Mutating a minibinder against a Jeotgalicoccus protein

The target was the dephospho-CoA kinase/protein folding accessory domain-containing protein from Jeotgalicoccus.

Target sequence: MSINQFNINIKDKYIAQAFEILNFFKSIIIEVHHIGSSKLAKIPYSCDMDILFIVKSYDDVRNLADILIAEGYVQINHFTDYFRDDMVMRKVVDGQVINMIFMSSASYKKEDILACTEHLVENEEYFRDFKNLKRSFLKDEVTEAEYDERKYQLFQMMKGEGDHSTSV

Starting minibinder: MLSESERRRRRERAESFYRLMKIFINLFRSAFAGVDDDPEDEFVDEIDSIDFDPDMDEDEAFDALEEAFRRFLDEYDRR

Folding the sequences together gives this model.
């Protein structure tokens, strides 16, 4: 599979998954973002697809869970410390792991996540670290739980460097 | 002549349609971020040209926008 065909396939999968959620919840979803490492489809590695849904309120998020579970999604009760206050739903489609993160529009984290994704694209050292982590996961040198936690530790490190001029 | 309640209903449906347009624009922007020839402005022009029927409910408006999005995506992929 060429890099161009891989990028087309990733985009199509993201759009299909986004539409599935929007068909259920268009009245409470206000933004949909493709985030995380799958956004970096410059290298044809298998990776999780992380999709960020911004919702009107946390009460709306709670109401999504039962519907999504009935549709075959699995709620991840402890995904990472970074997303502790958010609802994370996971499913697997044709071997692709998809993590759907539902976050309130009141959350301060949206802009940080979007900025961190941009840093991954632009920073060769962070890209290399992520690629090495993923390689370790594919070789069974780290567990899925360790991979998920370490992935978002890299995001936190990137956030710290992007904001390192601030003493607070 | 439309009654006040009919004018209010039509205004509410138009507002719902514009909210859905913003969702589809955000979805499009996220899907095409980083593409060298970014087609976002072209997509926005296309969905802005949709003949909005003030009698459409939210599901019908969503379906119209989804159809436009999928049609645009199919056309773009053929380029």
């Amino acid at each position: 599979m060429s890099i161009n065909q891989f990028n087309i396939n990733i985009k199509d999968k993201y759009i299909a998954q986004a539409f599935e959620i929007l068909n259920f919840f268009k009245s409470i979803i206000i933004e949909v973002h493709h985030i995380g490492s799958s956004k970096l489809a410059k290298i044809p590695y298998s990776c999780d697809m992380d999709i960020l849904f911004i919702v009107k309120s946390y009460d709306d998020v709670r109401n999504l869970a039962d519907i999504l579970i009935a549709e075959g999604y699995v709620q991840i009760n402890h995904f990472t410390d970074y997303f502790r206050d958010d609802m994370v739903m996971r499913k697997v489609v044709d071997g692709q792991v998809i993590n759907m993160i539902f976050m309130s529009s009141a959350s301060y984290k949206k802009e940080d996540i979007l900025a961190c994704t941009e840093h991954l694209v632009e920073n060769e050292e962070y890209f290399r670290d992520f690629k090495n982590l993923k390689r370790s996961f594919l070789k069974d040198e780290v567990t899925e739980a360790e991979y998920d936690e370490r992935k978002y530790q890299l995001f936190q490190m990137m956030k710290g460097e992007g904001d390192h001029s601030t003493s607070v | 002549m439309l009654s006040e309640s009919e004018r209010r209903r039509r205004r509410e449906r138009a507002e719902s349609f514009y909210r859905l347009m913003k969702i589809f624009i955000n979805l499009f922007r996220s899907a095409f971020a980083g593409v060298d020839d970014d087609p976002e402005d072209e997509f926005v022009d296309e969905i802005d040209s949709i003949d909005f029927d003030p009698d459409m409910d939210e599901d019908e408006a969503f379906d119209a926008l989804e159809e436009a999005f999928r049609r645009f995506l199919d056309e773009y992929d053929r380029r």

All structures and changes in binding described here were predicted by computation, and none was confirmed by measurement.

The F32A+F62D mutant was predicted to bind worse than the starting design, which remained the incumbent, or best design so far. Binder F32 had rested against target K11, and binder F62 against target L22, N23 and K26. The mutant could not be placed confidently on the target. Losing aromatic surface probably hurt, though either mutation could have been responsible.

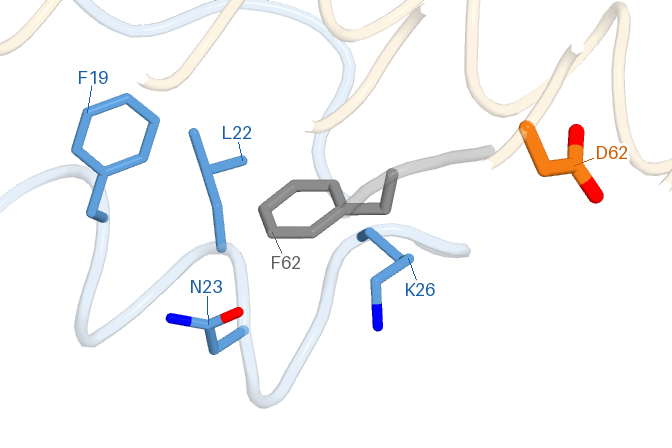
F62D is laid onto the earlier pose near target F19, L22, N23 and K26, with the old side chain gray, the new one orange and target residues blue. The close-ups each come from a single predicted structure, whose polar contacts are dashed; a bond that most other predictions lack is treated as absent in the text.

Next came F69Y, and predicted affinity worsened. Binder F69, in helix 3, had packed against target I15 and F19, and the mutant had no reliable pose. Tyrosine adds only a hydroxyl, but burying a polar group against hydrophobic side chains is costly, which may explain the loss.

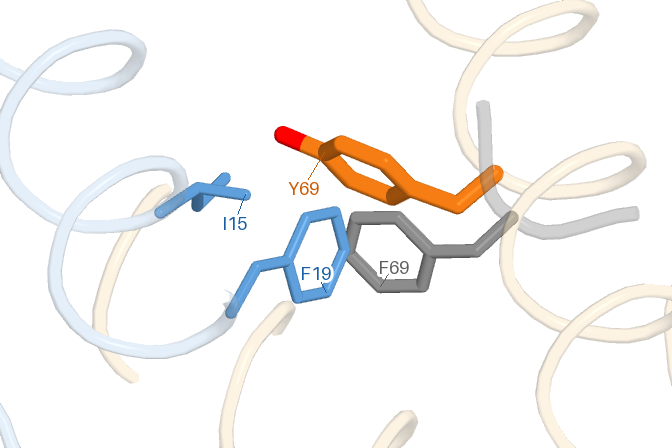
F69Y is shown with target I15 and F19.

Compared with the incumbent, F24W+N26Q showed a loss of predicted affinity. In binder helix 1, F24 had contacted target F19, while N26 only grazed target I30, E31 and V32. Both replacements were larger, so crowding was possible, but the mutant's placement was too uncertain to tell.

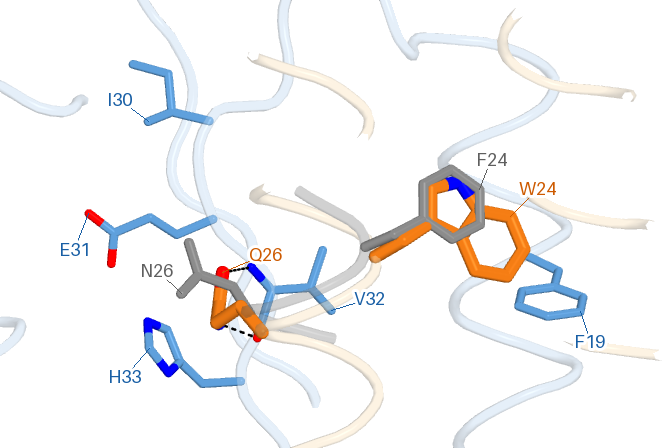
F24W+N26Q is shown with target F19, I30, E31, V32 and H33.

The N26I+A31D mutant was expected to bind worse. Binder N26 had made little contact, whereas A31 sat against target Y14 and I15. No dependable pose emerged. A carboxylate would plausibly suit that hydrophobic spot poorly, although the effect of N26I could not be separated out.

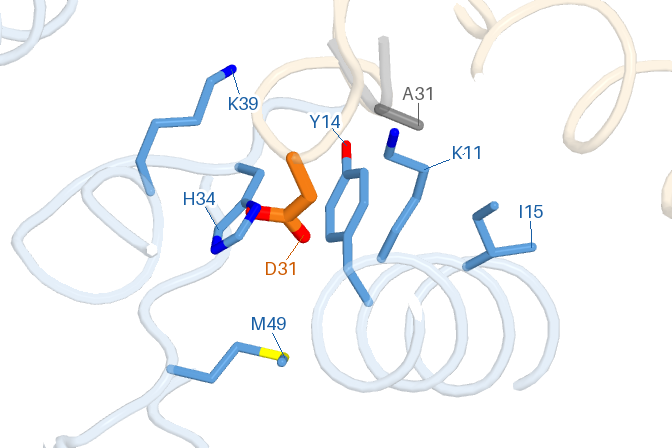
A31D is laid onto the earlier pose near target K11, Y14, I15 and H34.

With L20W, predicted affinity was roughly maintained. Like the leucine, the tryptophan lay against target K26, and it added a hydrogen bond to that residue's backbone. Binder N26 gained hydrogen bonds to target H33 and the V32 backbone, but binder L27 lost contact with target F19, and binder S30 lost its hydrogen bond to target Y14 and its packing with H33. These changes may have cancelled out, and the mutation was not kept.

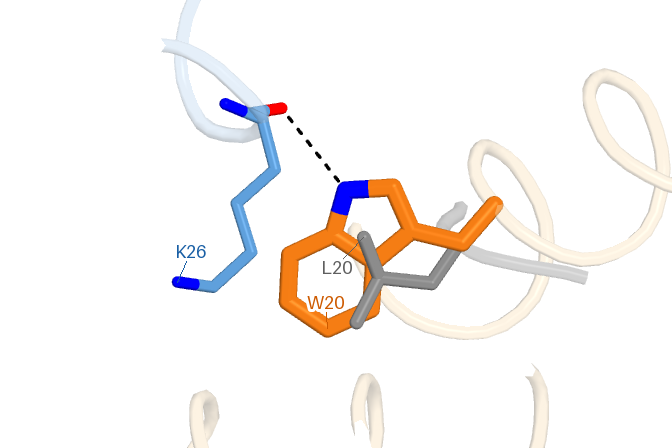
L20W is shown beside target K26.

Relative to the incumbent, I23V showed a gain in predicted affinity. Valine, one carbon smaller, preserved the contacts with target L22 and I30. Binder R19, N26 and S30 gained packing against target I30, H33 and H34 respectively, although S30 lost its hydrogen bond to target Y14. The shorter side chain may have let helix 1 settle more closely along the target strand. This mutant became the incumbent.

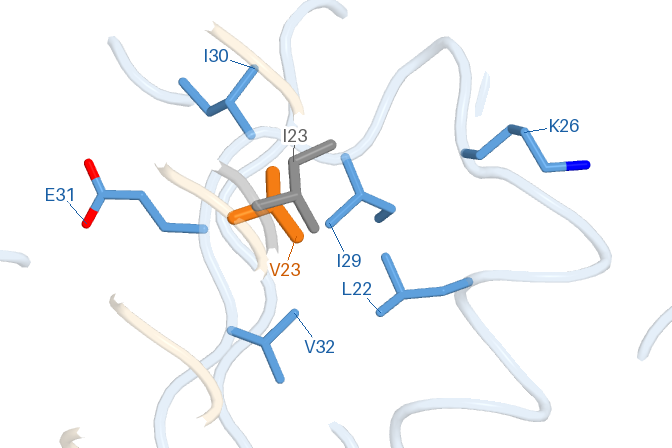
I23V is shown with target L22, K26, I30 and V32.

The R19W+F62K mutant was predicted to bind far worse. Binder R19 had hydrogen bonded to the backbone of target K26 and I29 and touched S27 and I30. At binder position 62, lysine replaced a ring lying against target L22, N23 and K26. Repulsion from target K26 was one possible cause, but no trustworthy pose was found and neither mutation was tested alone.

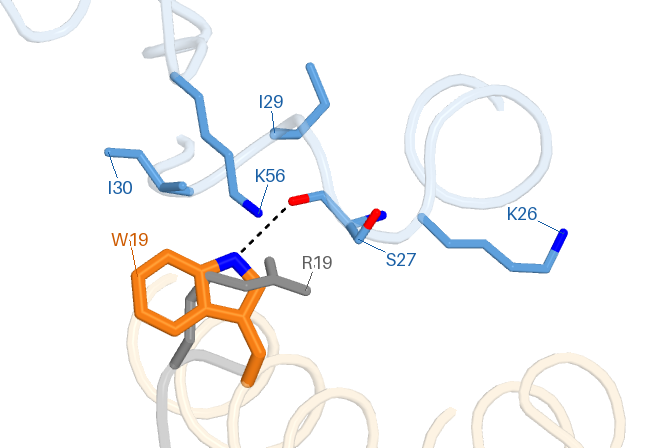
R19W is shown with target K26, S27, I29, I30 and K56.

For L27K+E66D, computed affinity worsened sharply. Binder L27 had packed against target Y14 and F19, and binder E66 also leaned on that F19. The mutant had no convincing placement. Burying a lysine among aromatic rings seemed the likelier problem, though the shorter aspartate could have contributed.

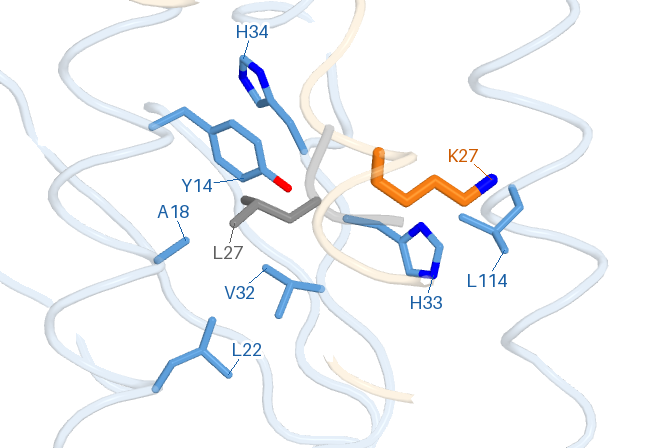
L27K is laid onto the earlier pose near target Y14, A18, L22 and V32.

Against the incumbent, S30D showed a large loss of predicted affinity. Binder S30 had nestled against target Y14, H33 and H34, hydrogen bonding to the H34 backbone. Aspartate is larger, charged and normally unable to donate a side-chain hydrogen bond. Any of these differences might explain why the mutant lacked a well-defined pose.

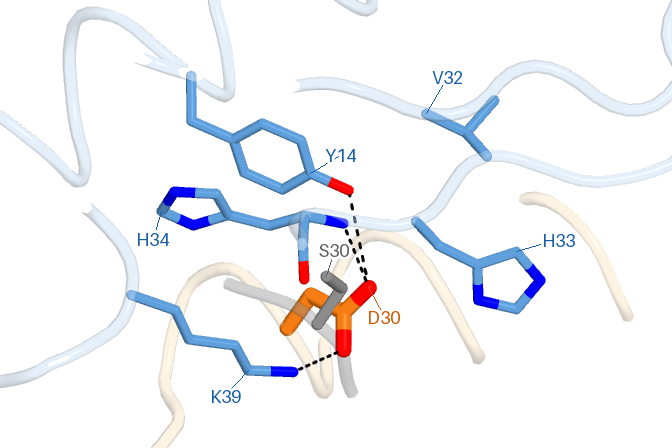
S30D is shown with target Y14, H33, H34 and K39.

The N26H+L73M mutant was expected to bind far worse. In the incumbent, binder N26 touched target H33 and binder L73 touched target I15. The new complex could not be modelled with confidence, and the old contacts did not explain so large a loss.

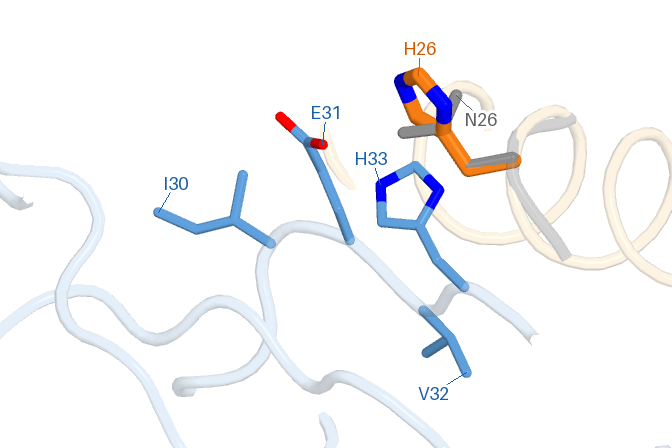
N26H is shown with target I30, E31, V32 and H33.

With S30T+F62L, predicted affinity fell steeply. Threonine retained the hydroxyl of binder S30 but added a methyl where serine had fitted against target Y14, H33 and H34. Leucine offered less surface than binder F62 to target L22, N23 and K26. Crowding at one site or underpacking at the other was plausible, but there was no reliable pose to inspect.

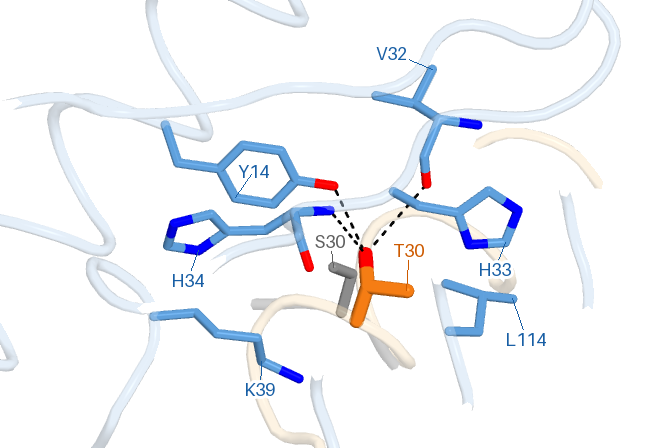
S30T is shown with target Y14, V32, H33 and H34.

Compared with the incumbent, R19Q gained predicted affinity. The glutamine made no lasting target contact, giving up the arginine's hydrogen bonds and packing. However, it also removed a positive charge near target K56, and that relief may have mattered more. Binder L20 regained contact with target K26, while binder N26 and S30 exchanged packing against target histidines for hydrogen bonds to the target's V32 backbone and Y14, respectively. R19Q joined I23V in the incumbent.

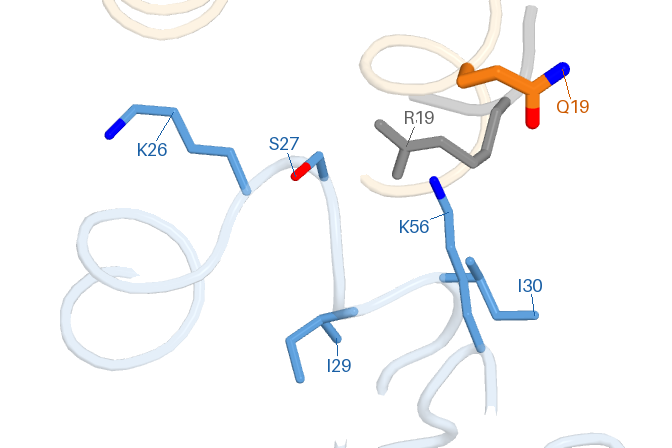
R19Q is shown with target K26, S27, I29, I30 and K56.

The D77R mutant was predicted to bind far worse. Binder D77 had sat near the similarly charged target D12, and arginine turned that pairing into a salt bridge, yet binder F32 lost its contact with target K11. The new positive charge may have disturbed that lysine, though the contacts did not fully account for the size of the loss. An attractive charge pair has to be judged together with its neighbours.

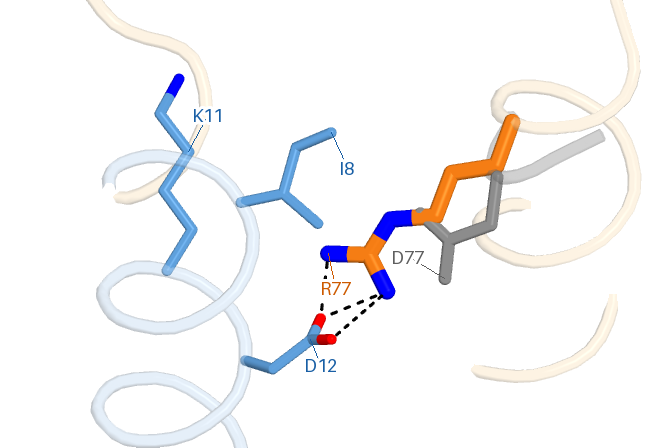
D77R is shown with target I8, K11 and D12.

Next came L27I+E58L, and predicted affinity improved. Binder I27 met the same target residues as the leucine had (Y14, A18, F19 and V32), and binder L58 lay against target K26 as the glutamate had. Binder L20 shifted from target K26 to L22, binder F24 also reached that L22, and binder F62 reached target F19. Binder S30 lost its hydrogen bond to target Y14. Fuller hydrophobic packing probably explained the gain, but neither mutation could be credited alone. Both entered the incumbent.

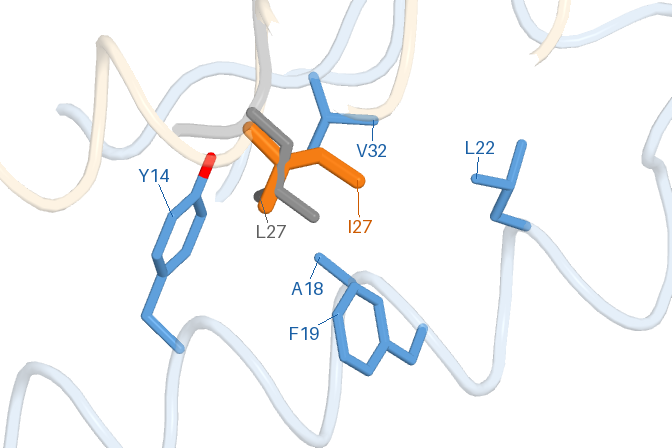
L27I is shown with target Y14, A18, F19, L22 and V32.

Relative to that incumbent, F62L showed a large loss of computed affinity. Leucine still touched target L22, N23 and K26 but no longer reached F19. Binder L20 also parted from target L22 and binder R70 from target F19, and a salt bridge between binder D77 and target K11 disappeared. Being hydrophobic was apparently not enough here, and the ring's breadth may have supported the surrounding interface.

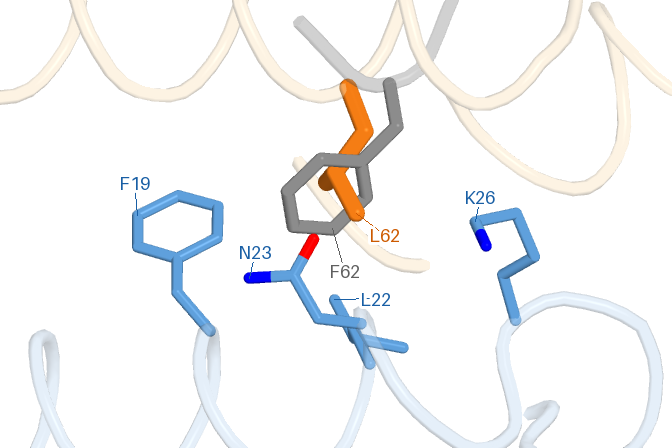
F62L is shown with target F19, L22, N23 and K26.

The L20A mutant was predicted to bind worse. Binder L20 had touched target L22, whereas alanine held no consistent contact, and binder F62 lost its packing against target F19 and N23. Since tryptophan had been tolerated in the starting design, this position seemed to need some bulk.

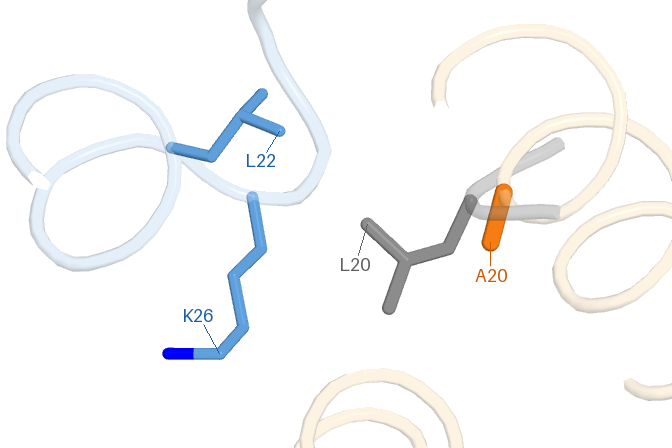
L20A is shown with target L22 and K26.

With I27W, predicted affinity worsened greatly. Binder I27 had fitted among target Y14, A18, F19 and V32, and the mutant could not be positioned with any certainty. A pocket that accepted leucine and isoleucine was probably too small for an indole ring.

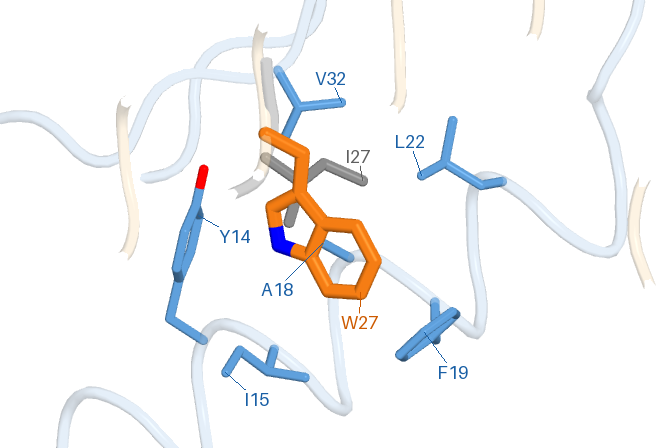
I27W is shown with target Y14, A18, F19 and V32.

The best design overall carried R19Q+I23V+L27I+E58L. It was predicted to bind far better than the starting design, and its interface was modelled with confidence.

Final minibinder: MLSESERRRRRERAESFYQLMKVFINIFRSAFAGVDDDPEDEFVDEIDSIDFDPDMDLDEAFDALEEAFRRFLDEYDRR

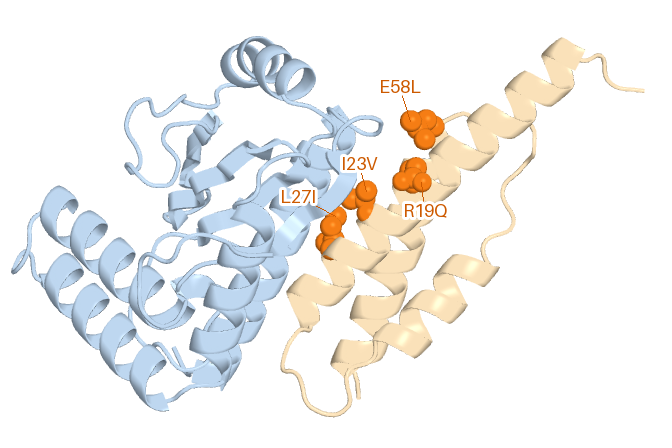
The final complex is shown with the target pale blue, the binder pale orange and the side chains that differ from the start as orange spheres.

The predictions favored a binder whose helices 1 and 3 covered the target's largely hydrophobic patch of Y14, I15, A18, F19 and L22 with closely fitted side chains. On the binder, that meant a compact valine at 23, a medium aliphatic residue at 27, something as bulky as leucine at 20, and phenylalanines at 62 and 69. Binder F24, A31, F32, E66 and L73 added packing, though each was changed only in a pair. Along the target strand, binder N26 and the small, neutral S30 supplied hydrogen bonds to the backbone.

Around that patch, the predictions favored neutral glutamine over arginine at binder position 19, near target K56, and aspartate at binder position 77, paired with target K11. Binder L58 and D59 met target K26 with packing and a salt bridge. The single changes to avoid in the binder were shrinking 20 or 62, adding a hydroxyl at 69, placing tryptophan at 27 or aspartate at 30, and reversing the charge at 77. The paired mutants also argued, less directly, against charges at binder positions 27, 31 and 62.